Side-chain edits in a minibinder designed against a bacterial PBECR2 nuclease fold domain-containing protein

Target, PBECR2 nuclease fold domain-containing protein: LGETNIEHMKSEHPDDFEKYFNQLKNILSAPDYIAKHPKKPSIEYIKVFYDEDKKDHVLVAVRASNRGVFYARSLFIMSDEKVEKYRKKGALIEYEKE

Starting binder (91 residues): SRRMREGADRIAAAYSDFYKAGRENPRLKARLRRAVERALRIAREKGESEDVVESLEEMLRALEADGPGMGFLLFQHITFLYHYFFVQNPQ

A model of the two together, with the target as the first chain:
Amino acid sequence: LGETNIEHMKSEHPDDFEKYFNQLKNILSAPDYIAKHPKKPSIEYIKVFYDEDKKDHVLVAVRASNRGVFYARSLFIMSDEKVEKYRKKGALIEYEKE
Amino acid sequence: SRRMREGADRIAAAYSDFYKAGRENPRLKARLRRAVERALRIAREKGESEDVVESLEEMLRALEADGPGMGFLLFQHITFLYHYFFVQNPQ
């Protein structure tokens, strides 16, 4: 866990993080979709938000540590291209709430 | 635990305020530190998992060190607390 991870996140998606950090609990506890990337050892929580005339698919990627403790690796708004790729692969698994 | 979930919410709110103010506001930093200290007291009182206690202690150390990676480290621990108490152990 290093200082470079902060700068990496800010340089890639600084506006996304600032916009949606306040939703972190909701994204994790009540996502619209969960995805498992076939090549990455992570769980991706995805929640849809409506911002005026925009539909934001917000993704929080979480990875297990050696002890099974889950830490966030990223938070960002998925591009339309990425959303479509996930849909085509069947990667967007609807989250079923009780 | 309800008290721990409320503690996590308080920490996240204080972190958000501190972050949006540019992470240099000492009053907001102190508010965040107090929220973490309160949550740590509760975690110790209730005998919470060592992972929870260690996470809160690491957040306090990060705030004291005030290094360039502080913001990301705090974000990681807040995510852990939310995941632990709202996803893995929601009741």
């Amino acid at each position: 866990l290093g200082e470079t991870n902060i700068e990496h996140m800010k340089s890639e998606h600084p506006d996304d993080f600032e916009k949606y950090f306040n939703q972190l609990k909701n994204i994790l506890s009540a996502p619209d979709y969960i995805a498992k990337h076939p090549k990455k050892p992570s769980i991706e929580y995805i929640k849809v938000f409506y911002d005026e005339d925009k539909k934001d698919h917000v993704l929080v990627a979480v990875r297990a540590s050696n002890r099974g403790v889950f830490y966030a690796r990223s938070l960002f708004i998925m591009s339309d291209e990425k959303v479509e790729k996930y849909r085509k692969k069947g990667a967007l698994i609807e989250y079923e709430k009780e | 635990s309800r008290r721990m979930r409320e503690g996590a919410d308080r920490i996240a709110a204080a972190y958000s305020d501190f972050y949006k103010a540019g992470r240099e506001n000492p009053r907001l930093k102190a508010r965040l530190r107090r929220a973490v200290e309160r949550a740590l007291r509760i975690a110790r009182e209730k005998g919470e998992s060592e992972d929870v206690v260690e996470s809160l202690e690491e957040m306090l150390r990060a705030l004291e060190a005030d290094g360039p990676g502080m913001g990301f480290l705090l974000f990681q621990h807040i995510t852990f607390l939310y995941h632990y108490f709202f996803v893995q152990n929601p009741q």

All structures and effects on binding described here were computed, and none has been tested by experiment.

D51L was predicted to bind worse than the starting design, which served as the first reference. Asp51, in the binder's third helix, had formed a salt bridge with target Arg67 and rested against target Val69. Leucine cannot pair with a charge, and the variant could not be placed reliably on the target.

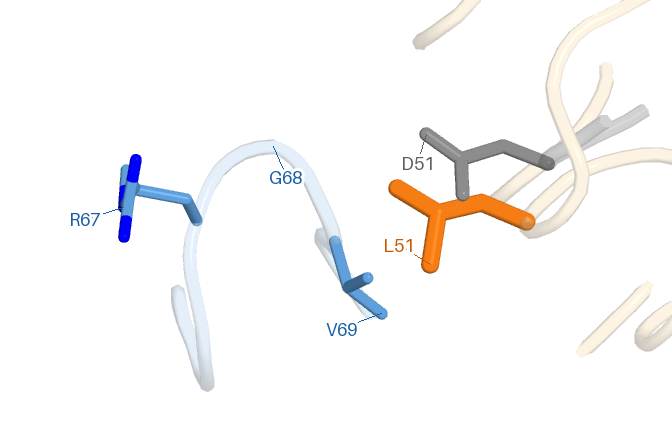
D51L beside target Arg67 and Val69, with the old side chain in gray, the new one in orange and target residues in blue. Only one of the repeated predictions is pictured each time, with dashes for its possible hydrogen bonds; only those that persist from model to model count as bonds in the text.

R23I+Q76F came out far behind in the prediction. Binder Arg23, in a loop, had no persistent contact, whereas Gln76 in the fourth helix hydrogen-bonded to the backbone of target Ala72, a strand residue. Phenylalanine cannot make that bond, a plausible reason why no dependable complex emerged, although the edits were not separated.

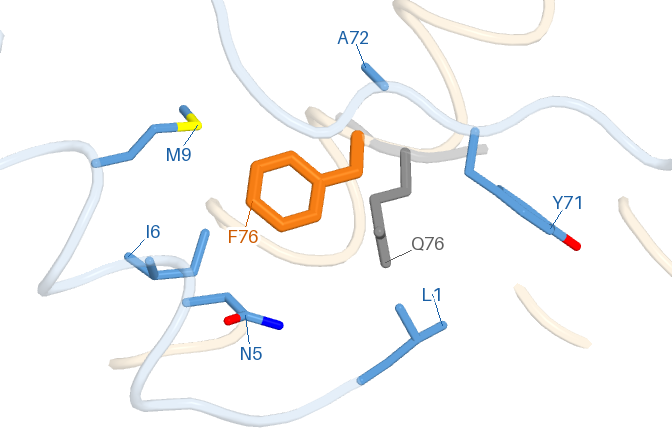
Q76F overlaid on the reference pose, near target Ile6, Met9, Tyr71 and Ala72.

With D51Q+P68H, predicted affinity was much lower. The variant gave up the charge that paired with target Arg67, along with a binder loop proline that grazed target Glu3. Its binding mode was uncertain, and either edit could have contributed.

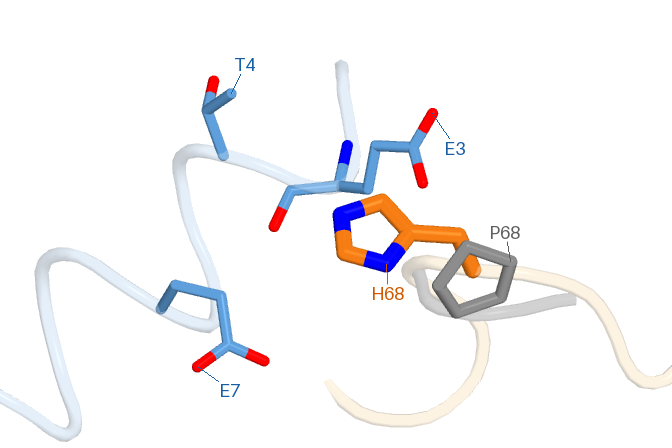
P68H overlaid on the reference pose, near target Glu3, Thr4 and Glu7.

K20M+G71P was also predicted to bind far worse, and its position on the target was unresolved. Binder Lys20, in the first helix, had only brushed target Glu18, and Gly71 had no lasting contact, so the contacts explained little. Proline near the start of the fourth helix may have strained the backbone.

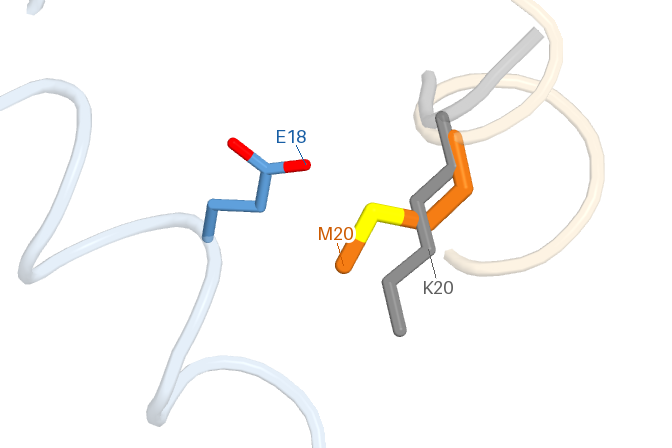
K20M beside target Glu18.

D51Q+L73M left predicted affinity about the same. Binder Gln51 lost the salt bridge to target Arg67 but stayed against Val69, while Met73 made slight contact with target Ile6. Binder Gln88 also gained a hydrogen bond to the backbone of target Gly68. The salt bridge therefore seemed dispensable in this setting, which cast suspicion on P68H in the earlier pair.

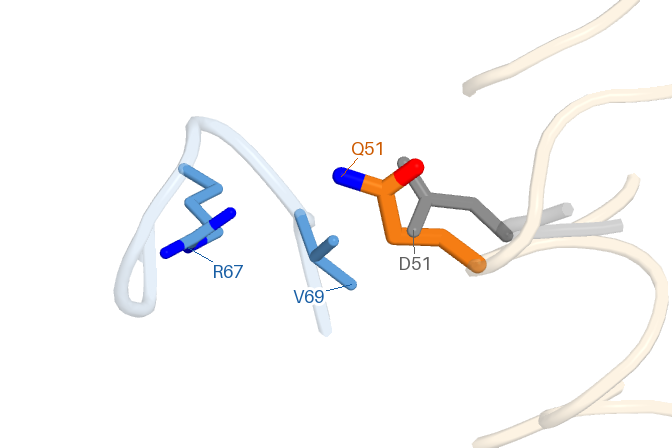
D51Q beside target Arg67 and Val69.

F72Y increased predicted affinity and became the reference. In the binder's fourth helix, Phe72 had lain against Asn5, Ile6 and Met9 of a target helix. Tyrosine kept the contacts with Ile6 and Met9, lost that with Asn5 and hydrogen-bonded to the backbone of target Arg73. The gain probably came from adding a polar anchor while preserving the ring that covered these hydrophobic side chains.

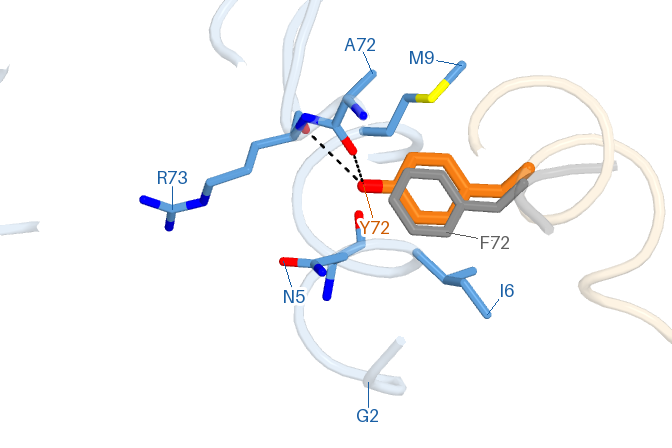
F72Y among target Asn5, Ile6, Met9 and Arg73.

H83Y sharply decreased predicted affinity. Binder His83, farther along the same helix, had hydrogen-bonded to target Tyr45 and nestled against both Tyr45 and Phe70 on the target's strands. The variant had no well-defined pose. Tyrosine is longer and carries its polar group elsewhere, so it may have suited neither the space nor the bond geometry.

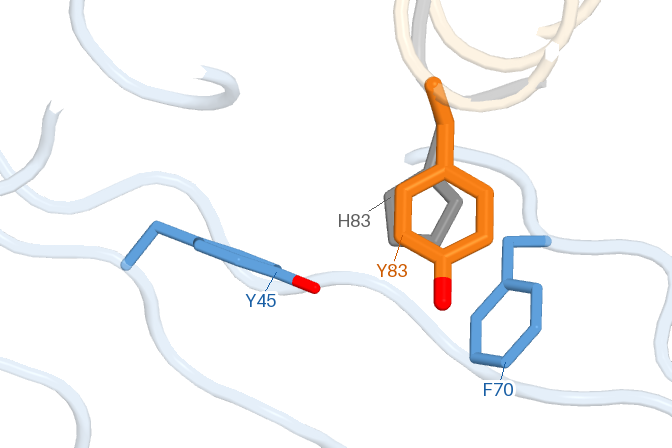
H83Y overlaid on the reference pose, with target Tyr45 and Phe70.

F75M+F80M fell far behind the reference in the prediction. Binder Phe75 had occupied a hydrophobic site formed by target Met9, Phe17, Phe21, Leu24 and Ala72, and methionine no longer reached Phe21 or Leu24. Binder Met80 kept the contact with target Val69 and added Tyr71. Poorer filling at position 75 was the likelier cause, though neither edit was tried alone.

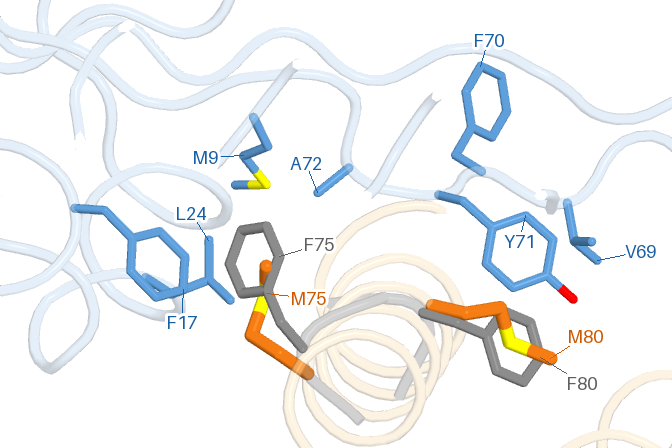
F75M+F80M among target Met9, Phe17, Leu24, Val69, Tyr71 and Ala72.

For F86K, predicted affinity was far lower, and the complex could not be modeled with confidence. Binder Phe86, late in the fourth helix, had leaned on Lys25 of a target helix. An aromatic ring can cover the hydrocarbon stem of a lysine, whereas this edit removed the ring and risked bringing positive charges together.

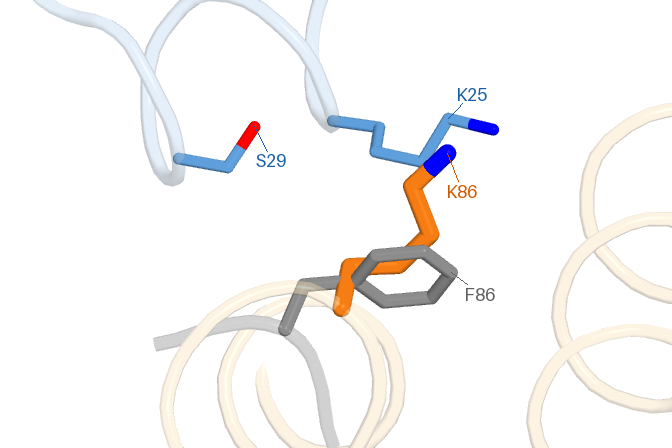
F86K overlaid on the reference pose, near target Lys25 and Ser29.

S16I was predicted to bind much worse. Ser16, in the binder's first helix, had sat against Phe21 in a target loop, and the variant found no reliable placement. Although isoleucine is hydrophobic, its branched side chain may have been too bulky for so close an approach.

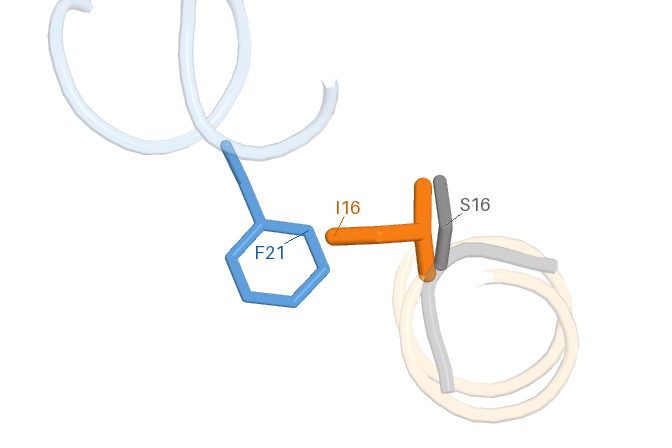
S16I overlaid on the reference pose, beside target Phe21.

F86Q produced a large decrease in predicted affinity, again leaving the pose uncertain. Because glutamine is neutral, repulsion from target Lys25 could not explain both substitutions at this binder position. Loss of the broad nonpolar surface of phenylalanine fitted both.

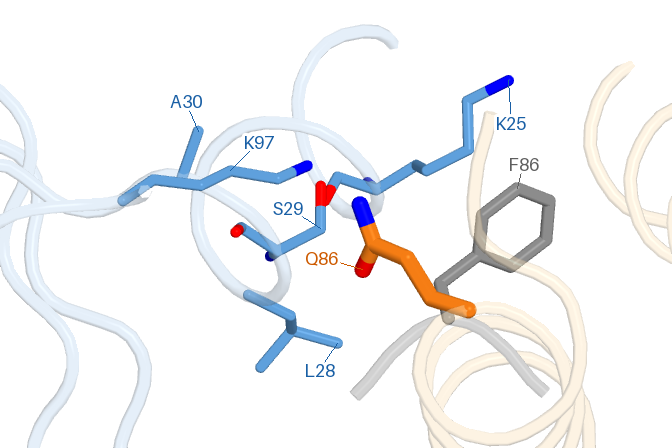
F86Q overlaid on the reference pose, near target Lys25, Leu28 and Ser29.

Y72F+I78S+Y82L came out well behind in the prediction, with no trustworthy binding mode. It removed the hydroxyl that bonded to target Arg73, shrank binder Ile78 next to target Phe21, and replaced the binder Tyr82 ring that lay against target Leu24 and Lys25. The starting design had accommodated Phe72, so thinner packing at positions 78 and 82 probably added to the loss.

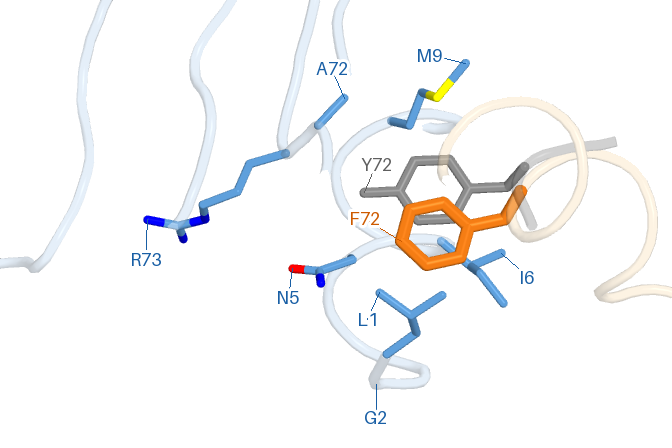
Y72F overlaid on the reference pose, near target Ile6, Met9 and Arg73.

A12L+D51L+Q88E came out ahead in the prediction and became the reference. Binder Leu12 lightly touched target Asn22 as well as Phe21, Leu51 traded the salt bridge for packing against target Arg67 while staying on Val69, and Glu88 retained the contact with target Phe70. Elsewhere, binder Tyr19 gained a hydrogen bond to target Glu18, binder Lys20 met target Phe21, and binder Tyr72 reached target Lys10. These changes suggested a closer overall fit, but no single edit could be credited. D51L alone had been unfavorable in the starting design, so its effect either depended on context or was outweighed here.

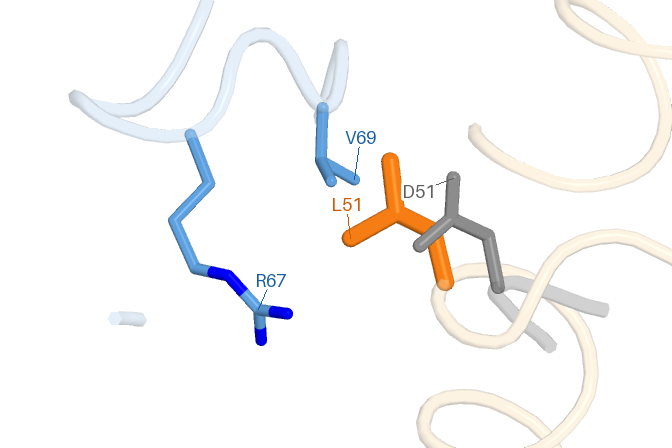
D51L beside target Arg67 and Val69.

L73E made no appreciable difference to predicted affinity and was not kept. Binder Leu73 now lay against target Ile6, and glutamate preserved that contact, presumably through the nonpolar part of its side chain.

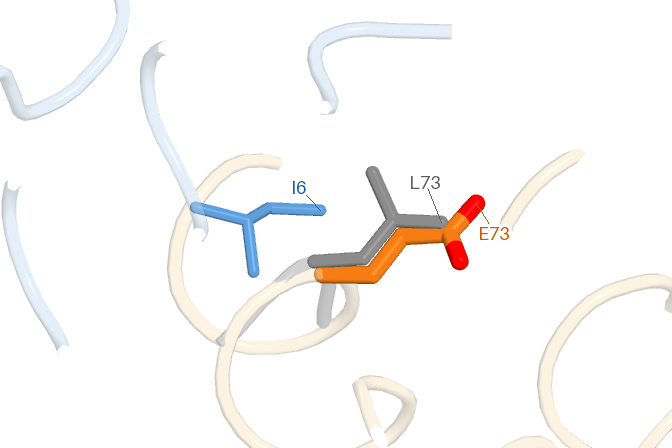
L73E beside target Ile6.

E54L+F86M was predicted to bind worse. Glu54, in the binder's third helix, had formed a salt bridge with target Arg67, whereas leucine made no consistent contact. Binder Met86 preserved the contacts that phenylalanine made with target Lys25 and Ser29. The bond from binder Tyr19 to target Glu18 disappeared, as did the contact of binder Val87 with target Leu28. The lost salt bridge was a reasonable suspect, but the edits were confounded.

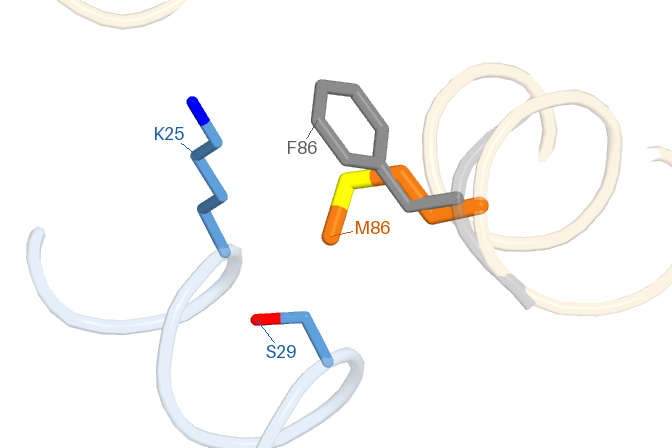
F86M beside target Lys25 and Ser29.

E54S lowered predicted affinity greatly. Serine did not engage target Arg67, the binder shifted, and binder Tyr19 and Leu73 lost their respective links to target Glu18 and Ile6. With position 51 now a leucine, Glu54 had supplied the remaining salt bridge to Arg67 and may have helped orient the binder. Both replacements of Glu54 fitted that reading, although the contacts did not explain why this variant fared worse than the preceding pair.

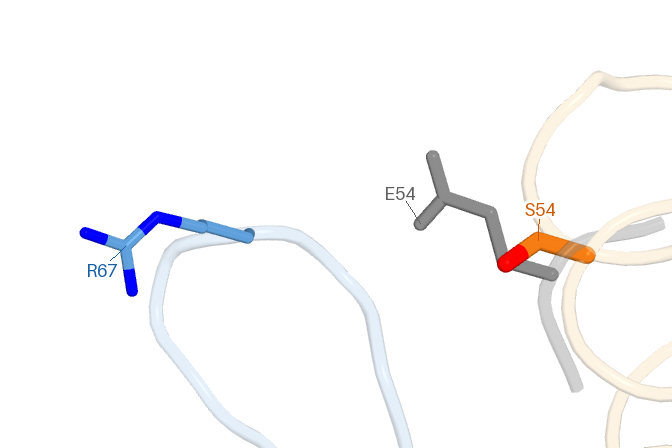
E54S beside target Arg67.

With G69D+L73E, predicted affinity was higher, and the variant became the reference. Gly69, in the loop before the binder's fourth helix, had merely skimmed target Ile6. Aspartate settled against Ile6 and Lys10 and formed a salt bridge with Lys10, despite the like charge of target Glu7 nearby. Binder Glu73 stayed against Ile6, while binder Gln76 and Thr79 gained packing with target Ala72 and Tyr71, respectively. Since L73E alone had been neutral on the same reference, the gain pointed to G69D, possibly with help from its partner.

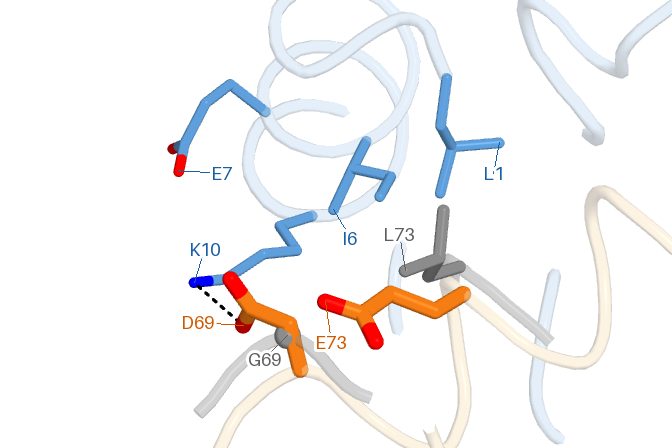
G69D+L73E near target Ile6, Glu7 and Lys10.

I78W+T79F was predicted to bind far worse and yielded no convincing complex. Binder Ile78 had been in marginal contact with target Leu24, and Thr79 had fitted against the strand residues Tyr71 and Ala72 of the target. Adjacent large rings probably crowded the face of the fourth helix, though their separate effects were unknown.

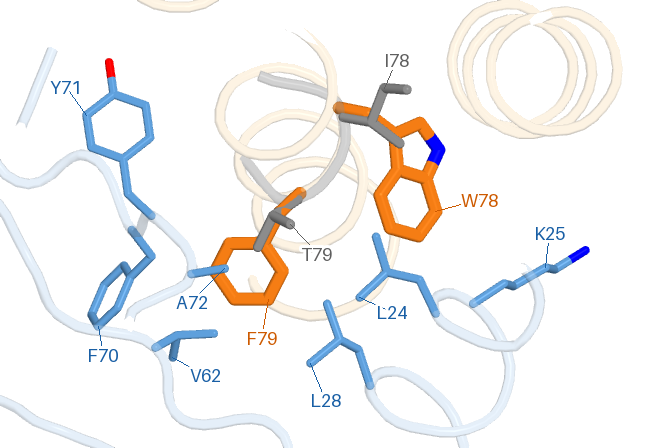
I78W+T79F overlaid on the reference pose, near target Leu24, Tyr71 and Ala72.

F75W decreased predicted affinity. Tryptophan kept the contacts of binder Phe75, reached target Leu75 and hydrogen-bonded to the backbone of target Phe21, and binder Ile78 moved against target Leu24. However, binder Leu51 lost contact with target Arg67, and binder Gln76 with target Ile6. The larger ring may have gained locally at the expense of the fit elsewhere.

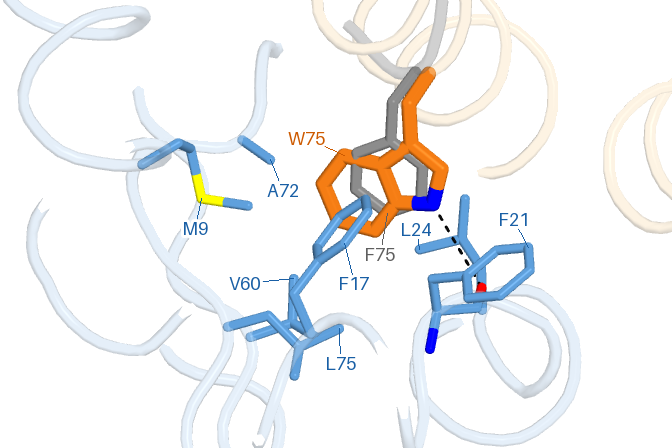
F75W among target Met9, Phe17, Phe21, Leu24, Ala72 and Leu75.

The best design was the last reference, carrying A12L+D51L+G69D+F72Y+L73E+Q88E. Its interface was modeled with confidence, and it was predicted to bind far better than the starting design.

Final binder: SRRMREGADRILAAYSDFYKAGRENPRLKARLRRAVERALRIAREKGESELVVESLEEMLRALEADGPDMGYELFQHITFLYHYFFVENPQ

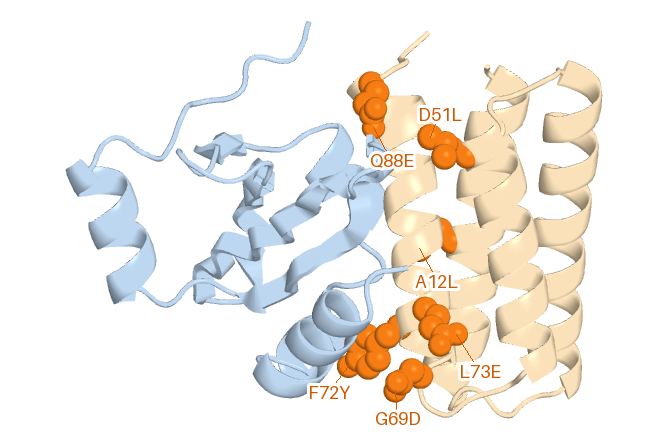
The final complex, with the target in pale blue, the binder in pale orange and side chains that differ from the start as orange spheres.

Overall, the predictions favored a binder whose fourth helix laid well-sized side chains across the target's hydrophobic surface. Phenylalanine was preferred at binder position 75, among target Met9, Phe17, Phe21, Leu24 and Ala72, and at position 86, against target Lys25. Tyrosine was favored at position 72, over target Ile6 and Met9, although its bond to Arg73 was not evident in the final model. Binder His83 and Gln76 supplied hydrogen bonds to target Tyr45 and the Ala72 backbone, while binder Thr79, Phe80 and Tyr82 filled out this face.

Around that core, the predictions favored acidic residues facing target positive charges: Glu54 for Arg67 and Asp69 for Lys10. Binder Asp9 also paired with target Lys25 but was never varied. The first helix approached target Phe21 with Tyr15, Ser16, Tyr19 and Lys20, and there serine was preferred to isoleucine at position 16. Position 73 was permissive, and position 51 could do without its charge in some combinations. The predictions argued against enlarging the residues at 16, 75 and 83, making position 86 polar, or removing the acid at 54. On the less direct evidence of combined edits, they also disfavored losing Gln76 or Pro68, placing proline at 71, thinning the side chains at 75, 78 and 82, and putting bulky rings at both 78 and 79.